User: The target is the protein with UniProt accession B3QQE0, and the binder is a nanobody. Where do they meet?

Target: MKINLDRTSSGFCIGVQGTIHVAEEKLNQSGELYCLGDVVHNEVEVKRLEALGMETIDIPAFEELRDAEVLIRAHGEPPSTYETARRNNLAITDTTCPVVAKLQKTAKMLHQLGYQVIIYGKKIHPEVIGINGQCNDEGVVIKHPDLSDEAEIAPLDLGRKTALISQTTMDVPGFYELKKNLEKLFAEHGHRNPGTKSGEWMAVRDIDITSEKTGGRAMPELVYKDTICRQVSSRNGKLRDFALANDCIVFAAGRKSSNGQVLYSICKDANPHSYFIEDVDEIQPEWFVGENGKPVESVGICGATSTPMWLLEKVANYIGKTFGDDSGNPDA

Starting nanobody: EVQLVESGGGVVQPGRSLRLSCAASGFTFDDYAMHWVRQAPGKGLEWIGNIYWSGRTFYNPSLKSLVTISRDDSTNTLYLQMNSLRAEDTAIYYCARVHLEGDSFDYWGKGTLVTVSS

The two are predicted to dock like this:
């Protein structure tokens, strides 16, 4: 019986994994660390880190804190957070995800170039607050791609040179729907890039922004950059392929995990021999017996984006030791 | 205080349709993707689908042809339309909100019971 552990489409994203690793290193060194907001969205992991000496604080507590070390989580923070840290003599351990940090730089540079920056995202989300802080809070945040919310679009200056970017966790179809609707809105106002009848905006890259040129030309007035992170959004298809490639699937997640329930539904649809567990004590021996009464040839182990890799490894080890013929069966 | 209240459950004959409602209060409804989940007697949770603030929906592949999720942001109400009901659709139906920054259901209602019986 072959055991296949899904290390690529299960568990925390690389940004969150990095944050946890840095927090663990700091706690091993000093035994004390404050974290501005929940370090991860998994209560088991938060409690584990708190047992090592981490304390979660909110903005009011952060503003009162003096002479301490504070971790900035993967979502990032606006410039004002760093100004408060300097004023209060706080040592910042910044674990802002590299993708988010790059997006903050992009937003800052577009703003400095005089672009009206439109952010596809949720105004109250910490990532958007950080991005908009780079634009001196002058960014126009839109979450309804059909432009149906008049309050969202009221701040737009349709005559101004404009750049569209996105919160990294937004949906790709919504971003391009928004782009299309903005192209139409600006074109109806008489604002188009030269040589475009439909009023298409130009895709730009970071190097175009830093050089102020696109293919040796100055950047046009209407641009966009697809800043959506694909690391998480590709998991559905990969997980379906993983489920199809194994005789039996053991899916580990909390039952209250929304991503866990969504991903499990994909596994179950692809492979009817998929089983949901929260931990090894829920595993049933009959899951590993094929239709012919013989052991299944392969078992796939996977989980949600909130399932720690150590739990998946625990499940793999348990199955290998308990049901594997070569794994120390005393009768073999 | 965040509240989600499901309604519209009851006894329905096989082959019929039923529309469930979920009244939301205590939060900015259109900031959240909303979900429907059900639990049949003696079974685990089964995810039905979700709807984003944009109106975009995603469904459990096994249920996709049988259900439709909609939302009315002006009344803070989430809907589940179920068609061609069968005995296996007997369950408690919950609406749920996902934490803004995470992937866990941080609030859901008490549920509404749907019984499919001839």
């Amino acid at each position: 019986m072959k055991i296949n552990l899904d290390r690529t489409s299960s568990g925390f994203c690389i940004g969150v994994q990095g944050t946890i690793h840095v927090a663990e290193e700091k706690l091993n060194q000093s035994g004390e660390l404050y974290c501005l907001g929940d370090v991860v969205h998994n209560e088991v992991e938060v409690k584990r880190l708190e047992a090592l000496g981490m304390e979660t604080i909110d903005i009011p507590a952060f503003e009162e804190l003096r002479d301490a070390e504070v971790l900035i989580r993967a979502h990032g923070e606006p410039p004002s957070t760093y100004e408060t840290a300097r004023r209060n003599n706080l040592a910042i351990t910044d674990t802002t995800c590299p993708v988010v940090a790059k997006l903050q730089k992009t937003a800052k540079m577009l703003h400095q170039l005089g672009y009206q920056v439109i952010i596809y995202g949720k105004k109250i989300h910490p990532e958007v607050i950080g991005i908009n802080g780079q634009c001196n809070d002058e960014g126009v945040v839109i979450k309804h791609p059909d432009l149906s919310d008049e309050a969202e679009i009221a701040p737009l200056d349709l005559g101004r040179k404009t750049a569209l970017i996105s919160q990294t966790t937004m949906d790709v179809p919504g971003f391009y729907e928004l782009k299309k609707n903005l192209e139409k809105l600006f074109a109806e106002h008489g604002h188009r890039n030269p040589g475009t009848k439909s009023g298409e905006w130009m895709a730009v890259r970071d190097i175009d922004i830093t050089s102020e040129k696109t293919g040796g030309r100055a950047m046009p007035e209407l641009v966009y950059k697809d800043t959506i992170c694909r690391q998480v959004s590709s998991r559905n298809g990969k997980l379906r392929d993983f489920a199809l490639a194994n005789d039996c699937i053991v899916f580990a997640a909390g039952r209250k995990s929304s991503n866990g329930q969504v991903l499990y539904s994909i596994c179950k649809d692809a492979n009817p021999h998929s089983y949901f567990i929260e931990d090894v004590d829920e595993i049933q021996p009959e899951w590993f017996v094929g239709e012919n009464g013989k052991p299944v040839e392969s078992v796939g182990i996977c989980g949600a984006t909130s399932t720690p890799m150590w739990l998946l490894e625990k499940v793999a080890n348990y199955i290998g030791k308990t049901f594997g013929d070569d794994s120390g069966n005393p009768d073999a | 205080e965040v509240q989600l209240v499901e309604s519209g459950g009851g006894v329905v004959q096989p082959g019929r349709s039923l529309r469930l409602s979920c009244a939301a209060s205590g939060f900015t409804f259109d900031d959240y993707a909303m979900h429907w989940v059900r639990q049949a007697p003696g079974k685990g949770l089964e995810w039905i689908g979700n709807i984003y603030w944009s109106g975009r929906t995603f469904y459990n592949p096994s249920l996709k042809s049988l259900v439709t999720i909609s939302r009315d942001d002006s009344t803070n109400t989430l809907y589940l339309q179920m068609n061609s009901l069968r005995a296996e659709d007997t369950a408690i139906y919950y609406c749920a909100r996902v934490h803004l920054e995470g992937d866990s259901f941080d609030y859901w209602g008490k549920g509404t019971l749907v019984t499919v019986s001839s």

Model: Mostly on target loops, around His41, Arg73, Lys122, Lys143, Asp171 and Ser258, and along the helix reaching Asp269. Numbering is sequential, not by antibody convention. Structures and effects alike come from computational prediction, not measurement.

User: Binder Arg56 touches target Pro173, Pro61 touches Ser265 and Asp269, and Ser62 and Ser104 make only glancing contact. Do R56S, P61E, S62K and S104E weaken or strengthen the predicted association?

Model: They strengthen it, so this mutant becomes the baseline, the design later mutations build on. Binder Ser56 and Ser54 gain hydrogen bonds to target Asp171, while the other new residues hardly engage. Those bonds may explain the gain, though no mutation is isolated.

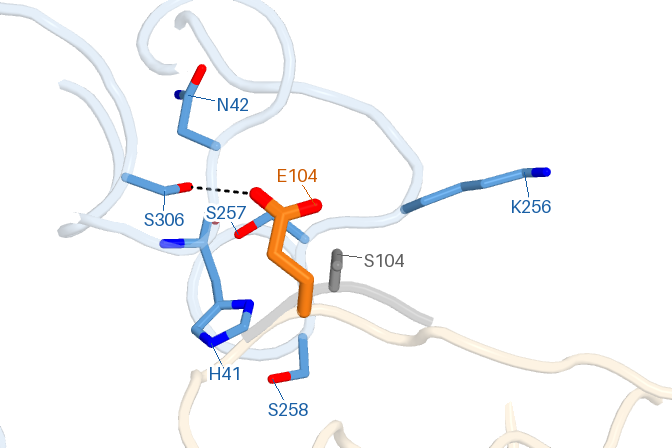
S104E near target His41, Lys256 and Ser258, with the old side chain gray, the new orange and target residues blue. In every panel, a dashed line is a polar contact in that particular model; the text follows the consensus of the predictions, so the two can differ.

User: Binder Leu100 lies against target Lys122, Ile124 and His125. Is the K62S, L100F, E104S mutant predicted to be stronger or weaker than the baseline?

Model: About on par, so the baseline stays. Binder Phe100 covers the same residues but lacks leucine's backbone hydrogen bond to target His125, perhaps an even trade.

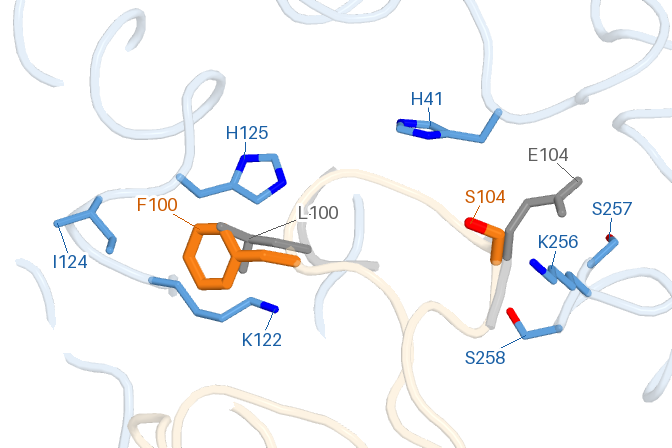
L100F and E104S with target Lys122, Ile124, His125 and Lys256.

User: Binder Asp30 forms a salt bridge with target Lys143. Which better describes D30L, stronger or weaker predicted binding?

Model: Weaker, so Asp30 stays. Leucine contacts target His144 but cannot pair with the lysine's charge, the likely cost.

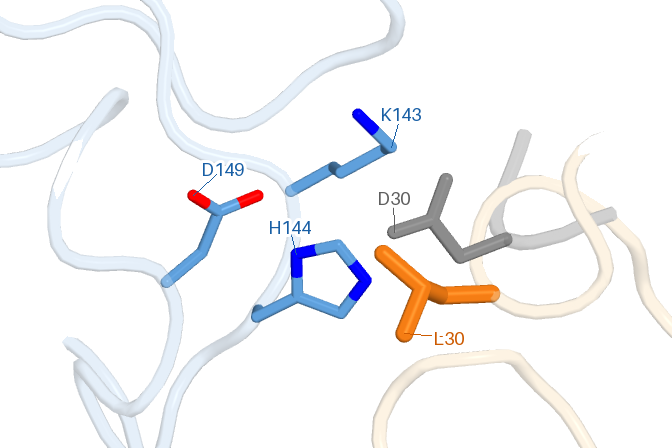
D30L with target Lys143, His144 and Asp149.

User: Binder Glu61 grazes target Asp269. Does E61P reduce the computed affinity?

Model: No, it raises it slightly, giving a new baseline. The restored proline rests on target Ser265 and Asp269, and binder Asn60 regains Ser265. Removing an acid beside another acid probably helps too.

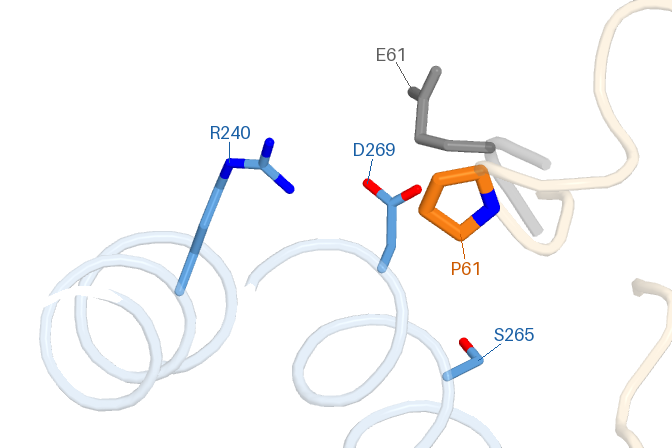
E61P with target Ser265 and Asp269.

User: Binder Asp30 pairs with target Lys143, Trp53 lies against Lys122, Lys143 and Met170, and Gly102 skims His41. With D30K, W53Y and G102H, is modelled binding tightened or loosened?

Model: Loosened, by the look of it, so none is kept. Binder Tyr53 retains the packing, His102 hydrogen-bonds to target His41, and Lys30 pairs with target Asp149. But target Lys143 loses its salt bridges to binder positions 30 and 31, which may outweigh those gains.

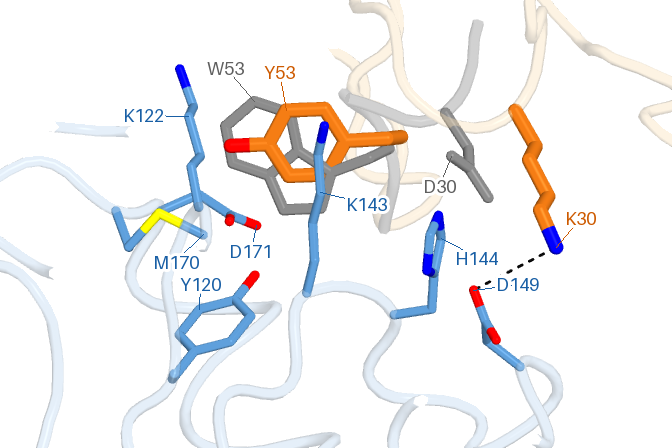
W53Y and D30K with target Lys122, Lys143, Asp149 and Met170.

User: Binder Thr28 has no steady partner, Lys62 grazes target Asp269, and Leu100 touches Lys122 and Ile124. What is the predicted effect of T28R, K62S and L100I?

Model: None. The baseline stands. Binder Ile100 keeps the packing and Ser62 hydrogen-bonds to target Asp269, but Arg28 approaches the target's like-charged Lys143, possibly cancelling any benefit.

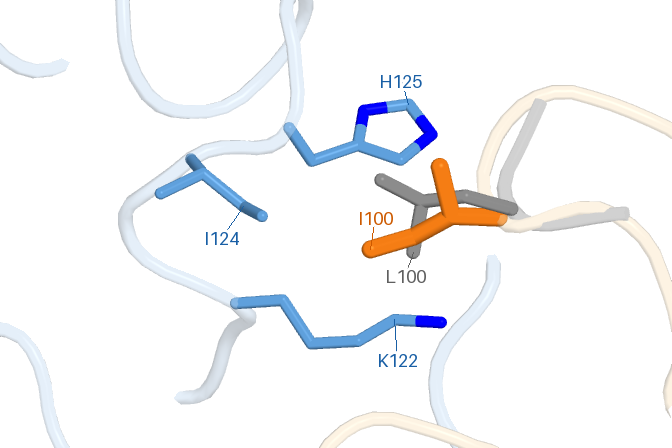
L100I with target Lys122, Ile124 and His125.

User: Binder Ala33 lacks a steady contact, and His99 brushes target His41. Do A33D, K62S and H99E weaken or strengthen the modelled association?

Model: They weaken it and are dropped. Neither new acid finds a salt bridge, and binder Tyr52 and Ser54 lose hold of target Asp171. Unpaired charges may unsettle the loops.

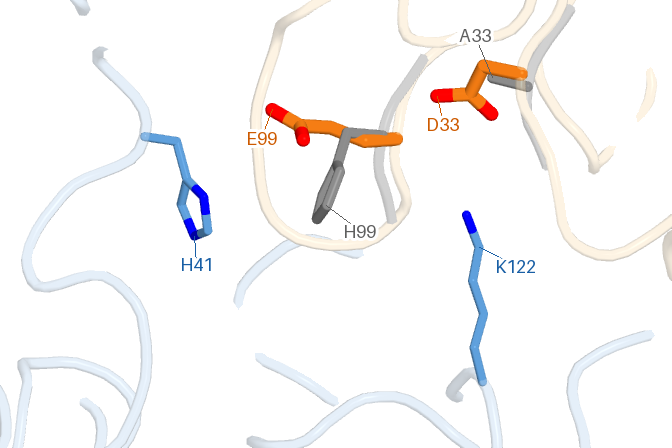
H99E and A33D with target His41 and Lys122.

User: Binder Asp103 hydrogen-bonds to target Ser257, Ser258, Thr305 and Ser306, while Glu104 skims the Lys256 loop. Is the W53F, D103N, E104Q mutant expected to be stronger or weaker?

Model: Weaker, leaving the baseline unchanged. Binder Phe53 keeps tryptophan's partners and Gln104 reaches target His41, but Asn103 loses the bonds to target Ser257 and Ser306. That hydroxyl-rich pocket may prefer a charged acceptor.

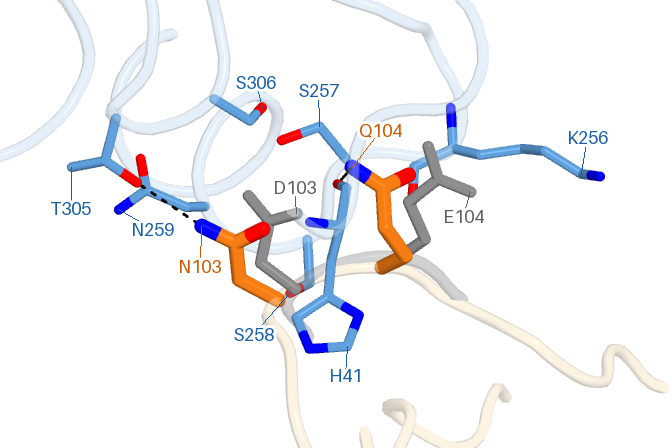
D103N and E104Q with target His41, Ser257, Thr305 and Ser306.

User: Binder Leu100 still touches target Lys122 and Ile124, with Lys62 and Glu104 at the margins. On this baseline, do K62S, L100F and E104S make a stronger predicted binder or a weaker one?

Model: A stronger one, and the new baseline. Binder Phe100 extends to target His125, Ser62 hydrogen-bonds to Asp269, and binder Ser56 and Phe58 meet target Pro173. The same mutations are neutral alongside binder Glu61, so Pro61 may position Ser62 for its bond.

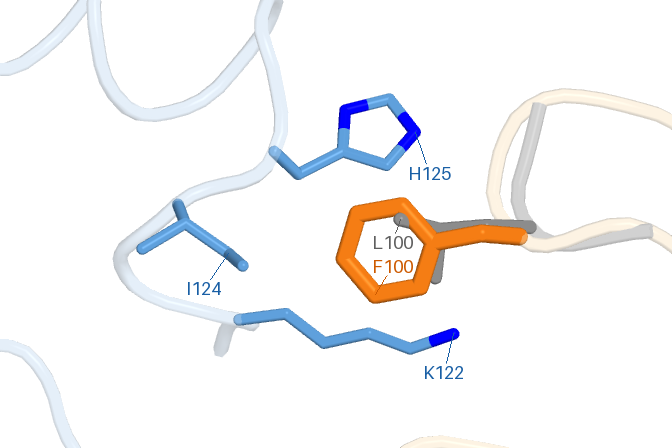
L100F with target Lys122, Ile124 and His125.

User: Binder His99 and Ser104 brush target His41, and Phe100 covers Lys122, Ile124 and His125. Do H99D, F100I and S104E reduce the predicted affinity?

Model: Yes, sharply, so they are discarded. Binder Asp99 finds no partner, Ile100 misses target His125, and the binder's Asp30 loses its salt bridge. Ile100 and Glu104 are tolerated together in an earlier mutant, which casts suspicion on Asp99.

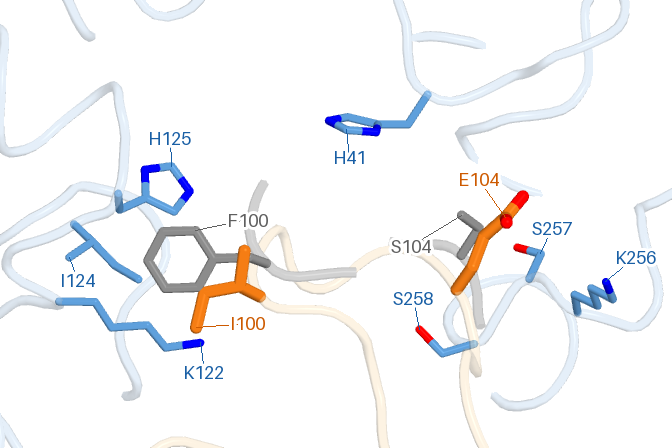
F100I and S104E with target Lys122, Ile124, His125 and Lys256.

User: Binder Asn50 has no steady target contact. With N50Y and F100L, is computed binding tightened or loosened?

Model: Greatly loosened, so neither is kept. Binder Tyr50 reaches target Val262, but Leu100 misses His125, and binder Ser56 and Phe58 leave target Pro173. The bulky tyrosine may displace its neighbours.

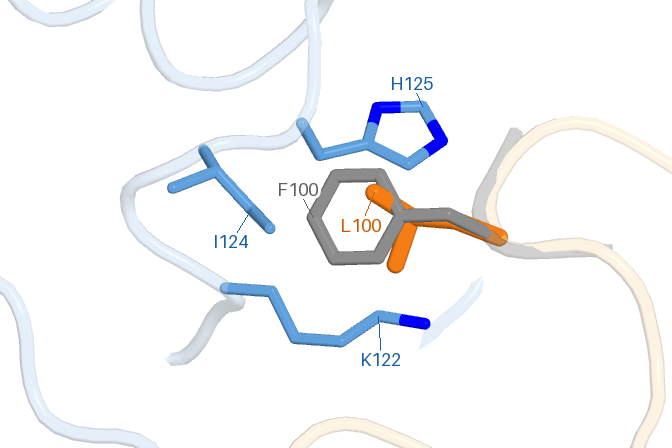
F100L with target Lys122, Ile124 and His125.

User: Binder Glu101 forms a salt bridge with target Arg73 and touches His41 and Pro126. Briefly, what is the predicted consequence of E101T?

Model: Steep decline, so Glu101 stays. Threonine makes only a backbone hydrogen bond to target His41. Reaching Arg73 apparently takes a long, negatively charged side chain.

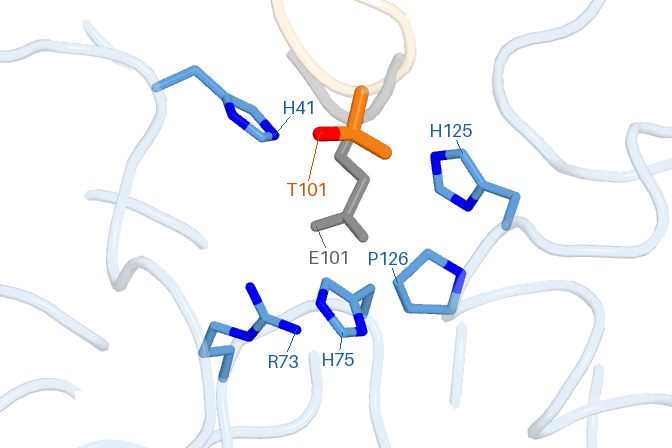
E101T with target His41, Arg73 and Pro126.

User: Binder Val98 just reaches target Ser258. Do V98Y and F100L weaken or strengthen the predicted association?

Model: They weaken it greatly, and the baseline holds. The modelled arrangement is too uncertain for contacts to explain why, so crowding by tyrosine is only a guess.

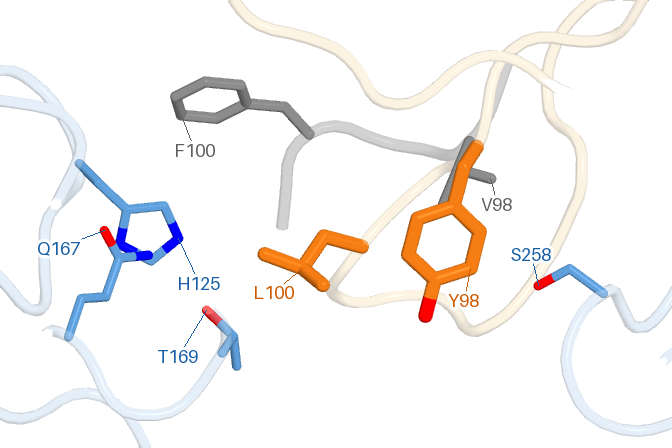
F100L and V98Y near target His125, Gln167 and Ser258, with the old binder laid onto the new pose.

User: Binder His99 only brushes target His41. Is the H99Y, F100L mutant predicted to be stronger or weaker?

Model: Far weaker, so it is set aside. Binder Tyr99 takes over target Ile124, Leu100 retains only His125, and the binder's Glu101 loses its bridge to target Arg73. A rearranged loop seems the likely cause.

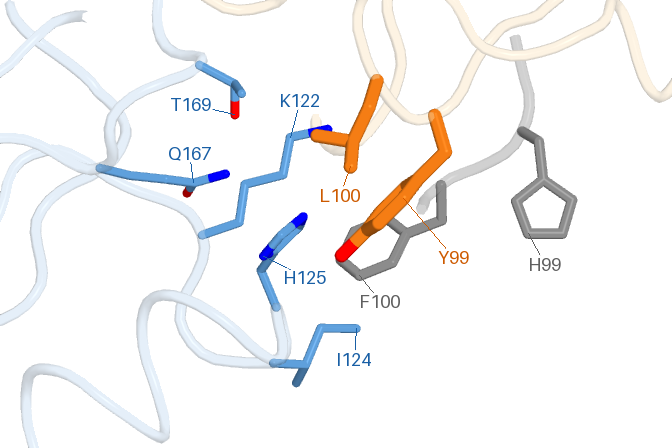
F100L and H99Y near target Lys122, Ile124 and His125, with the old binder laid onto the new pose.

User: Which design comes out best, and what does this target want?

Model: The best carries R56S and L100F, and is predicted to bind far better than the start: EVQLVESGGGVVQPGRSLRLSCAASGFTFDDYAMHWVRQAPGKGLEWIGNIYWSGSTFYNPSLKSLVTISRDDSTNTLYLQMNSLRAEDTAIYYCARVHFEGDSFDYWGKGTLVTVSS

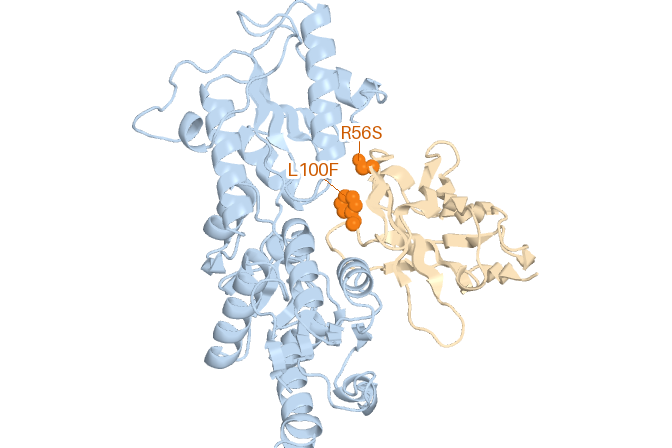
The final complex, with the target pale blue, the binder pale orange and side chains differing from the start as orange spheres.

The predictions favor acids at binder positions 30 and 101, facing target Lys143 and Arg73, each supported by a single mutation. Combined mutations suggest keeping binder Asp103 for the hydroxyl-rich pocket, small polar Ser56 for target Asp171, and aromatic Phe100 across target Lys122, Ile124 and His125. Binder Pro61 and Ser62 suit the helix at target Asp269, while binder Trp47, Trp53 and Phe105 supply aromatic packing.

They disfavor removing those acids and, on evidence from combined mutations only, replacing binder His99, adding an acid at 33, or putting tyrosine at 50 or 98.